Engineer: The target is a STAS domain-containing protein from Roseateles: MPMLGADDIEQTSRITELDGLLVASLAPDLGPASLQAFSAAVMARLAATPRRAMVLDCAAVLVMDTHEFARLVELGEMCRMLGTQPYLAALSPGIAIHLALTLQQTPQLRFCRDLDHARSLVQQELA

The starting nanobody, numbered sequentially like the target, is: QVQLQESGGGLVQPGGSLRLSCAASGRTISNSYMSWFRQAPGKEREFVAVAEPLGRRAFYADSVQGRFTVSRDDAKNTVYLQMNSLKPEDTAVYYCAIIELRGGYWIVAYWGQGTQVTVSA

The predicted pose of the binder on its target:
């Protein structure tokens, strides 16, 4: 039984398992404190129960700048050092294309249209 | 064969305007992500703008936001870049591109040949 505080419980509830796929949902607020808390929750979850893949669900994200995206690239590298490939799902393609091509491709993250596409890509890459 | 042919480049004074065109052949581009890139002398090729399919939204590099507008005429299988308030820093070869999502990566699937834009006093 986990001995978590209220903030830990809220961070844990943003991370769920959906049909064997670990999914962490980003909040619409991408300020530094929010991204730091999100990253800490993801890393704690992976340290406790390692996975080969994780989906970062961006369905609630309407805008994202290059600094915010760079924070996600950094998280992606940390996940990969733990043996986990993160997949970025449901970010608007125009935003994703702008960010990915501005930063000259970021192998730390894979892009997916939605959770169904993420599941397919994970199965192809980790089968 | 998919081909992208840019046109409309030239010499313009600072503060001036140009409109670039990119005519596509070999595929219908109405459902494609169409993008503009540029390469200044001695620099790497950089992203300028992307237009989502069907005219939904467009996104711009910070350096051109508010000055450049991408648009498309799907009936002519053509995408445009309207460049206003041009600065010497905008001098580059401009390339049209088709962008695709392949294996979890957004990639340039096809490049145009490029058109030179020169902004000088």
């Amino acid at each position: 039984m986990p001995m978590l505080g209220a903030d830990d419980i809220e961070q844990t509830s943003r991370i769920t398992e959906l049909d064997g796929l670990l999914v962490a949902s980003l909040a619409p607020d991408l300020g530094p404190a929010s991204l730091q808390a999100f990253s800490a929750a993801v890393m704690a979850r992976l340290a406790a129960t390692p996975r080969r893949a994780m989906v970062l669900d961006c369905a609630a994200v309407l805008v994202m700048d290059t600094h915010e995206f760079a924070r996600l690239v950094e998280l992606g590298e940390m996940c990969r050092m733990l043996g986990t490939q993160p997949y970025l799902a449901a970010l608007s393609p125009g935003i994703a294309i702008h960010l990915a091509l501005t930063l000259q491709q970021t192998p730390q993250l894979r892009f997916c249209r939605d959770l169904d596409h993420a599941r397919s890509l994970v199965q192809q890459e980790l089968a | 064969q998919v081909q992208l042919q840019e046109s409309g480049g030239g010499l313009v004074q600072p503060g001036g305007s140009l409109r670039l065109s990119c005519a596509a052949s070999g595929r219908t581009i109405s459902n494609s992500y169409m993008s503009w890139f540029r390469q200044a002398p001695g620099k790497e090729r950089e992203f300028v703008a992307v237009a989502e399919p069907l005219g939904r939204r467009a996104f711009y590099a910070d350096s051109v936001q508010g000055r450049f507008t991408v648009s498309r005429d799907d009936a002519k299988n053509t995408v445009y870049l309207q460049m206003n308030s041009l600065k010497p820093e905008d001098t580059a070869v401009y390339y049209c591109a088709i962008i695709e999502l392949r294996g979890g990566y957004w990639i340039v699937a096809y490049w145009g040949q490029g058109t030179q834009v020169t902004v000088s006093a």

Analyst: All structures and outcomes here come from comparing computed models, not from measurements.

Engineer: With valine in place of the binder's Ile99 and proline in place of Val108, is predicted binding tightened or loosened?

Analyst: Tightened, the models suggest, so this variant becomes the parent. In CDR3, Val99 keeps isoleucine's contacts with target Ile97 and Leu101, and Pro108 newly grazes that leucine. Binder Trp106 also gains target Ala100. The hydrophobic fit may be closer, but neither mutation can be credited alone.

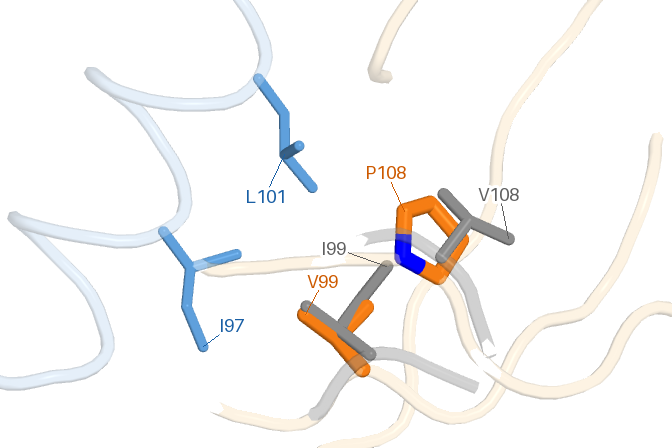
Valine replacing Ile99 and proline replacing Val108, with old side chains gray, new ones orange, and target Ile97 and Leu101 blue. In every panel, a dashed line is a polar contact in that particular model; some don't hold up in repeat predictions, and the text doesn't count them.

Engineer: Is the variant with tyrosine in place of Phe59 an improvement over the parent?

Analyst: No, it's predicted to be on par, and the parent stays. Either CDR2 ring rests against target Gly94 and Ile95, and the added hydroxyl finds no evident partner.

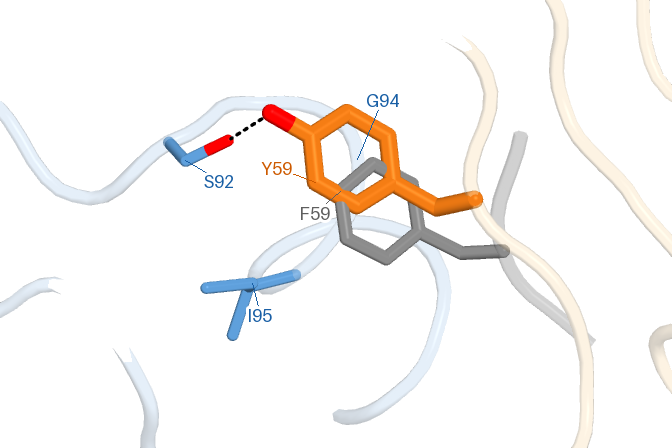
Tyrosine replacing Phe59, beside target Gly94 and Ile95.

Engineer: Would leucine in place of Tyr33, with tyrosine in place of Gly103, be expected to raise or lower binding?

Analyst: Neither, by prediction, so both are set aside. In CDR1, Leu33 covers target Pro93 and Ile97 as tyrosine does. In CDR3, Tyr103 turns a glancing contact with target Arg110 into a backbone hydrogen bond, without net benefit.

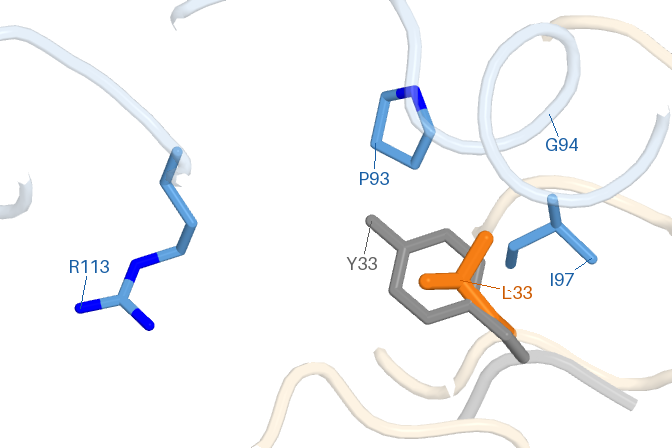
Leucine replacing Tyr33, near target Pro93 and Ile97.

Engineer: What does glutamine in place of Tyr105 do to computed affinity?

Analyst: It lowers predicted affinity, so the parent stands. The CDR3 tyrosine lies against target Gln105 and Arg110 and hydrogen-bonds to the arginine, whereas glutamine bonds to the backbone of target Leu109. Binder Tyr33, Phe47 and Glu52 each lose a contact too, so the cost may be spread across the interface.

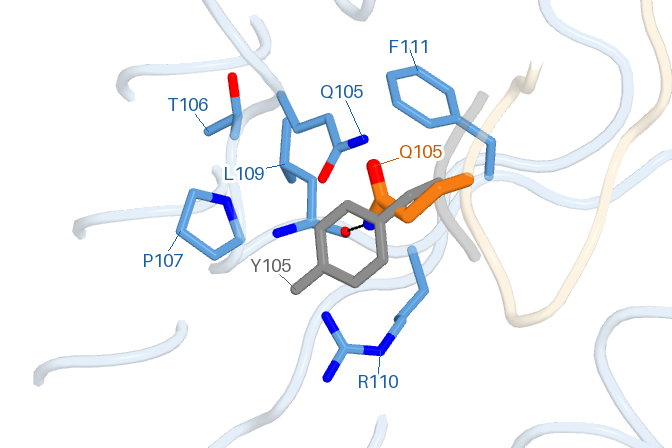
Glutamine replacing Tyr105, near target Gln105, Leu109 and Arg110.

Engineer: What's the likely effect of aspartate in place of Glu52 and glutamine in place of the binder's Leu101?

Analyst: A large predicted loss, and neither is kept. In the parent, CDR2's Glu52 hydrogen-bonds to the backbone of target Gly94, while CDR3's Leu101 nestles against target Phe111, Cys112 and His117. The variant cannot be placed reliably. Shorter reach or lost hydrophobic packing could be responsible.

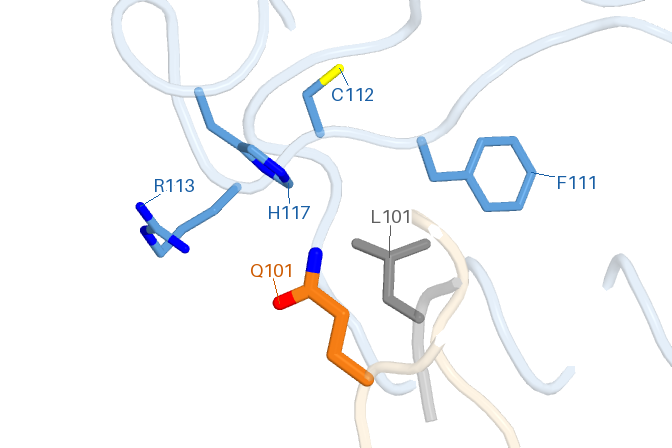
Glutamine replacing binder Leu101, near target Phe111, Cys112 and His117.

Engineer: Rank arginine in place of Glu52 against the parent: which is predicted to be the stronger binder?

Analyst: The parent, by a wide computed margin. The variant has no dependable binding position. Target Gly94 lies at the start of a helix, where exposed backbone amides welcome a carboxylate, so a long, positive side chain probably suits it poorly.

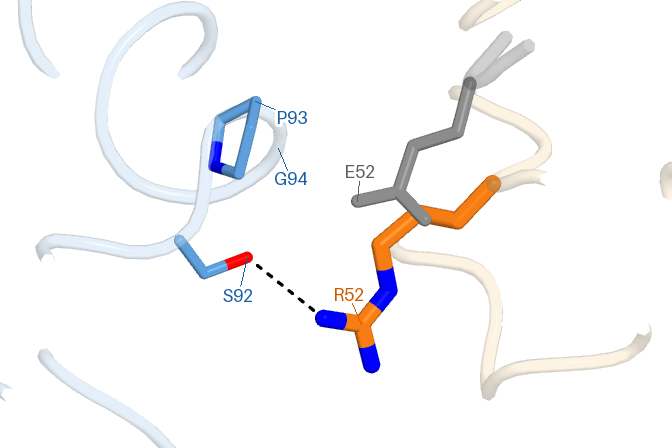
Arginine replacing Glu52, near target Ser92, Pro93 and Gly94.

Engineer: With alanine in place of Gly103 and arginine in place of Tyr105, is predicted binding tightened or loosened?

Analyst: Seemingly neither in the models, so the parent remains. Ala103 only brushes the target, much like glycine. Arg105 gives up tyrosine's contacts and brings positive charge near target Arg110, while binder Trp106 loses contacts too. The contacts don't explain why this is tolerated.

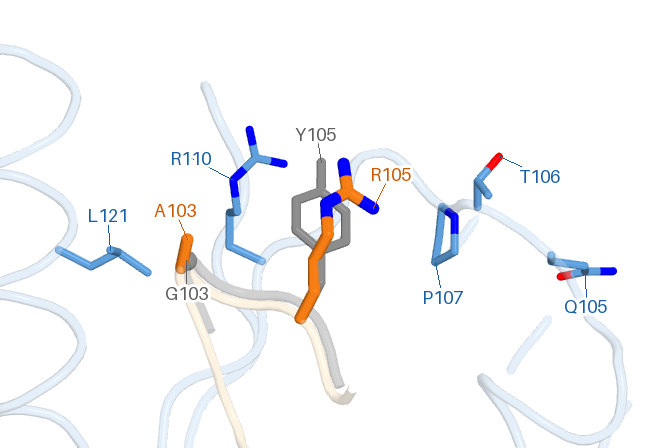
Alanine replacing Gly103 and arginine replacing Tyr105, near target Arg110 and Leu121.

Engineer: Is histidine in place of Tyr33, with lysine in place of Glu52, an improvement?

Analyst: No, it's a big predicted step backward and is dropped. No trustworthy complex emerges. Lysine reverses the charge beside target Gly94, as arginine does, which may be enough. Histidine's effect on packing against target Pro93 and Ile97 can't be separated out.

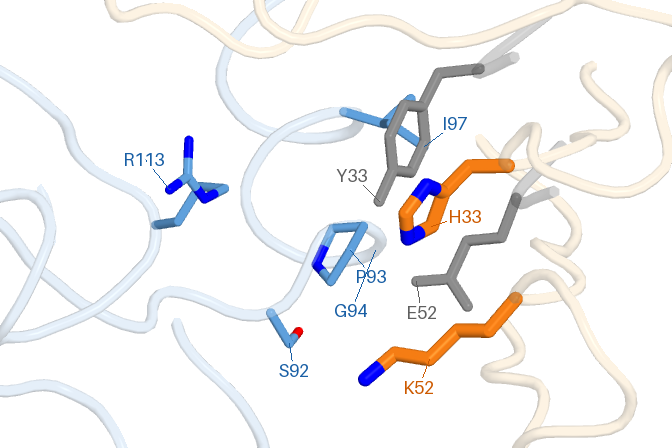
Histidine replacing Tyr33 and lysine replacing Glu52, near target Pro93, Gly94 and Ile97.

Engineer: Take aspartate in place of Ser32, arginine in place of Leu54, glycine in place of Arg56 and glutamine in place of Tyr105. Would they be expected to raise or lower binding?

Analyst: Raise it, the predictions say, and all four enter the parent. Position 32 in CDR1 and positions 54 and 56 in CDR2 make no lasting target contact before or after. Binder Gln105 again trades tyrosine's contacts for a bond to the backbone of target Leu109. Since that mutation alone is unfavorable, something among the others apparently compensates, though the contacts don't show how.

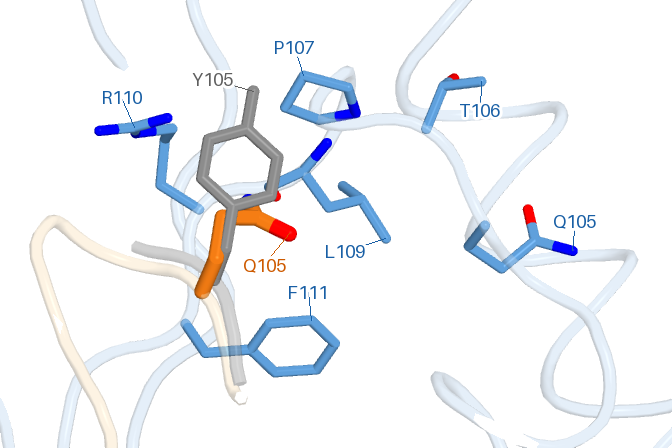
Glutamine replacing Tyr105, beside target Leu109 and Arg110.

Engineer: What does aspartate in place of Asn31 do to predicted affinity?

Analyst: Nothing meaningful. Computed affinity holds steady, and Asn31 stays. Neither residue engages the target consistently from this CDR1 position, which may be why the charge matters little.

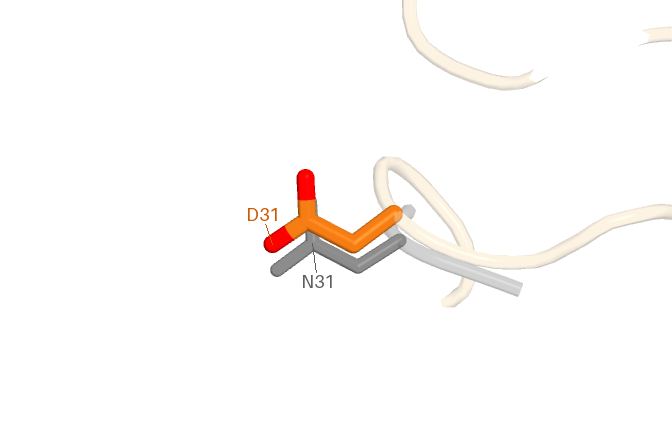
Aspartate replacing Asn31, with no target residue close enough to show.

Engineer: What's the likely effect of tyrosine in place of Arg57?

Analyst: A predicted gain in binding, making this the parent. The CDR2 arginine hydrogen-bonds to the backbone of target Leu62, while tyrosine has no persistent target partner. Direct contacts leave the gain unexplained.

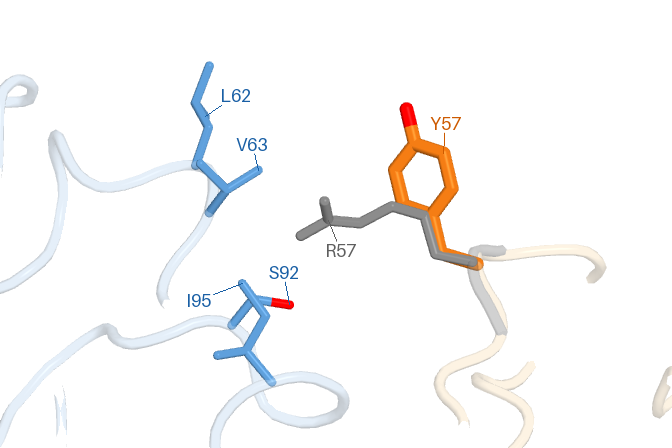
Tyrosine replacing Arg57, near target Leu62, Ser92 and Ile95.

Engineer: Which has the higher predicted affinity, the parent or a variant with isoleucine in place of Phe59, serine in place of Val99, glutamine in place of Leu101 and proline in place of Gly104?

Analyst: The parent is predicted to be far stronger and stays. The variant's placement is uncertain. Isoleucine removes a ring from target Gly94, Ile95 and His98, while serine and glutamine make hydrophobic contact positions polar. Proline could disrupt Gly104's backbone pairing with Phe111 on the target's strand. Any of these might contribute.

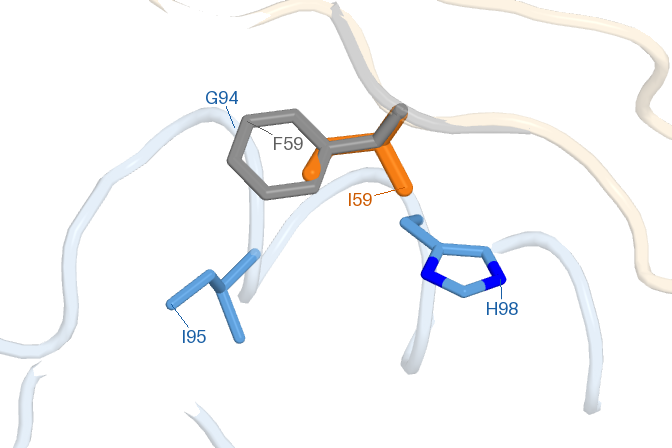
Isoleucine replacing Phe59, overlaid on the parent's pose, near target Gly94, Ile95 and His98.

Engineer: With tyrosine in place of Val50, is predicted binding tightened or loosened?

Analyst: Greatly loosened, as modelled, so valine stays. This CDR2 valine sits against target Ile97. Tyrosine reaches target Gly94 as well, but binder Glu52 loses its packing there, suggesting that the ring crowds a valuable neighbor.

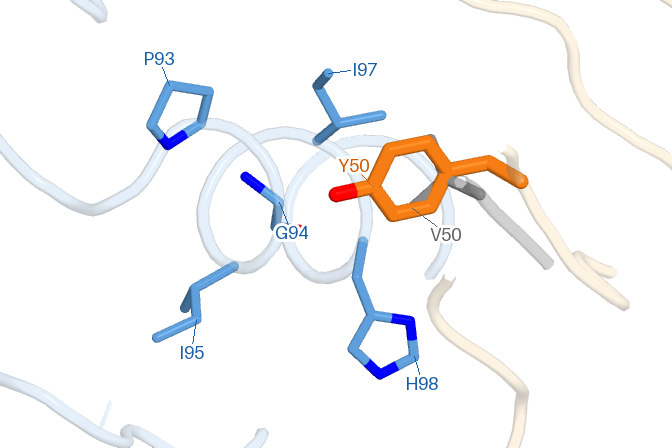
Tyrosine replacing Val50, near target Gly94 and Ile97.

Engineer: Is aspartate in place of Glu52, on its own, an improvement?

Analyst: No, predicted binding falls steeply, and glutamate is retained. In this parent, Glu52 hydrogen-bonds to target Ser92 and the Gly94 backbone, whereas aspartate only skims both. It has the same charge but is one methylene shorter, so reach appears to matter.

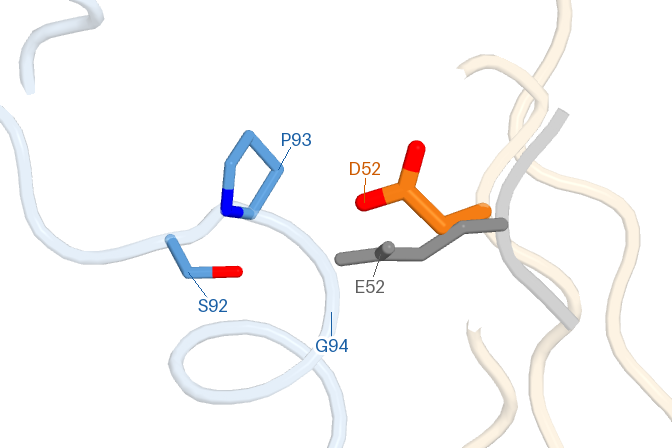
Aspartate replacing Glu52, near target Ser92 and Gly94.

Engineer: Would aspartate in place of Glu52, plus asparagine in place of the binder's Gln105, raise or lower predicted binding?

Analyst: It's expected to lower it sharply, so neither carries forward. Asn105 bonds to target Arg110 instead of the Leu109 backbone, and Asp52 again lacks glutamate's hydrogen bonds. Aspartate alone could account for the loss, and asparagine doesn't rescue it.

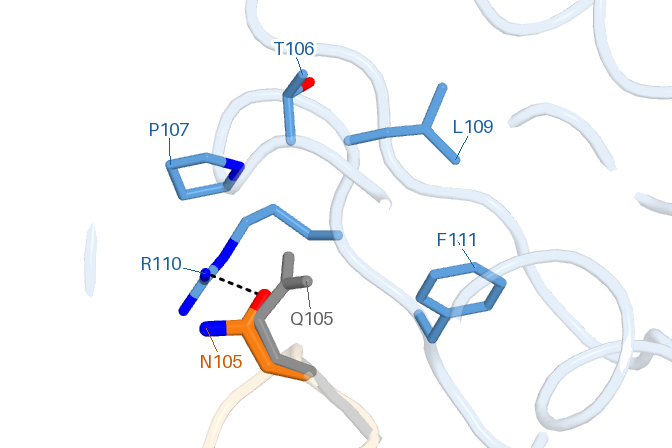
Asparagine replacing binder Gln105, near target Leu109 and Arg110.

Engineer: What do isoleucine in place of Val50 and asparagine in place of Pro108 do to computed affinity?

Analyst: They cut predicted affinity severely and are discarded. The models settle on no convincing arrangement. Extra bulk against target Ile97 would fit the result with Tyr50, but losing proline, which lightly touches target Leu101, could also alter CDR3's shape.

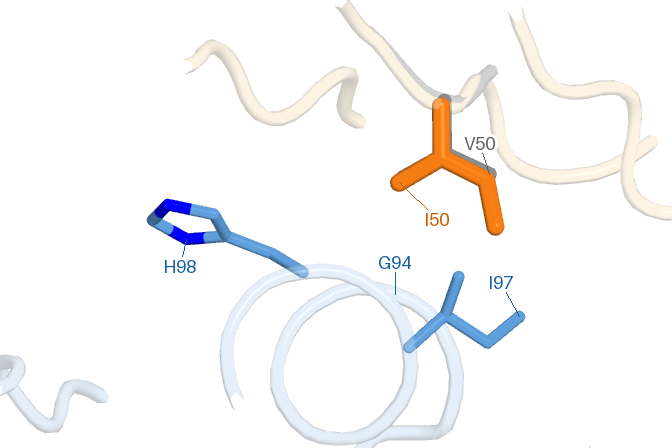
Isoleucine replacing Val50, overlaid on the parent's pose, near target Gly94, Ile97 and His98.

Engineer: What's the likely effect of leucine in place of Tyr33 by itself?

Analyst: A large predicted loss, so tyrosine stays. Leucine still meets target Pro93 and Ile97, but binder Val50 loses target Ile97 and binder Val99 loses target Leu101. The ring may help seat its neighbors in this parent. That seems to depend on context, since leucine is tolerated alongside Tyr103 in an earlier one.

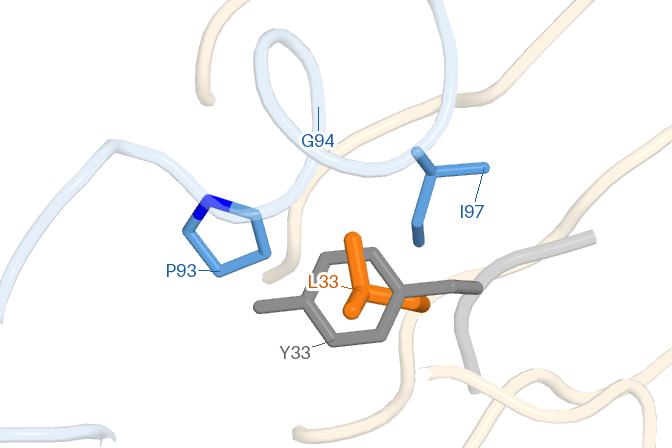
Leucine replacing Tyr33, beside target Pro93, Gly94 and Ile97.

Engineer: Which design comes out best overall?

Analyst: The one carrying Asp32, Arg54, Gly56, Tyr57, Val99, Gln105 and Pro108. It has a confidently modelled interface and is predicted to bind far better than the start: QVQLQESGGGLVQPGGSLRLSCAASGRTISNDYMSWFRQAPGKEREFVAVAEPRGGYAFYADSVQGRFTVSRDDAKNTVYLQMNSLKPEDTAVYYCAIVELRGGQWIPAYWGQGTQVTVSA

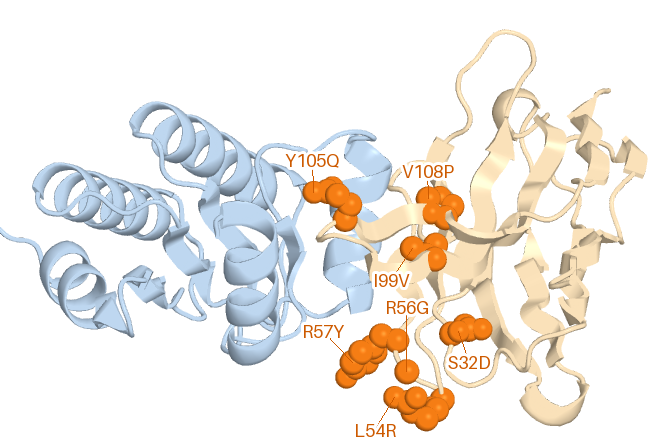
The final complex, with the target pale blue, the binder pale orange and side chains that differ from the start as orange spheres.

Engineer: What does this target want from a binder?

Analyst: The predictions favor glutamate at binder position 52, long enough to hydrogen-bond to target Ser92 and Gly94. They also favor hydrophobic cover for the target's helical stretch from Pro93 to Leu101, supplied by aromatic Tyr33, Phe59 and Trp106, framework Phe37 and Phe47, and compact Val50 and Val99.

Along the target's strand, binder Leu101 lies against Phe111 and binder Gly104 pairs with its backbone, though no variant isolates either. Position 105 is more permissive, depending on accompanying mutations, and tyrosine is favored over arginine at 57 despite lacking a stable contact.

The predictions argue against shortening Glu52 or reversing its charge, putting a bulky ring at 50, or replacing Tyr33 with leucine alone. Polar residues at binder positions 99 and 101 also look risky, though that evidence comes only from combined mutations.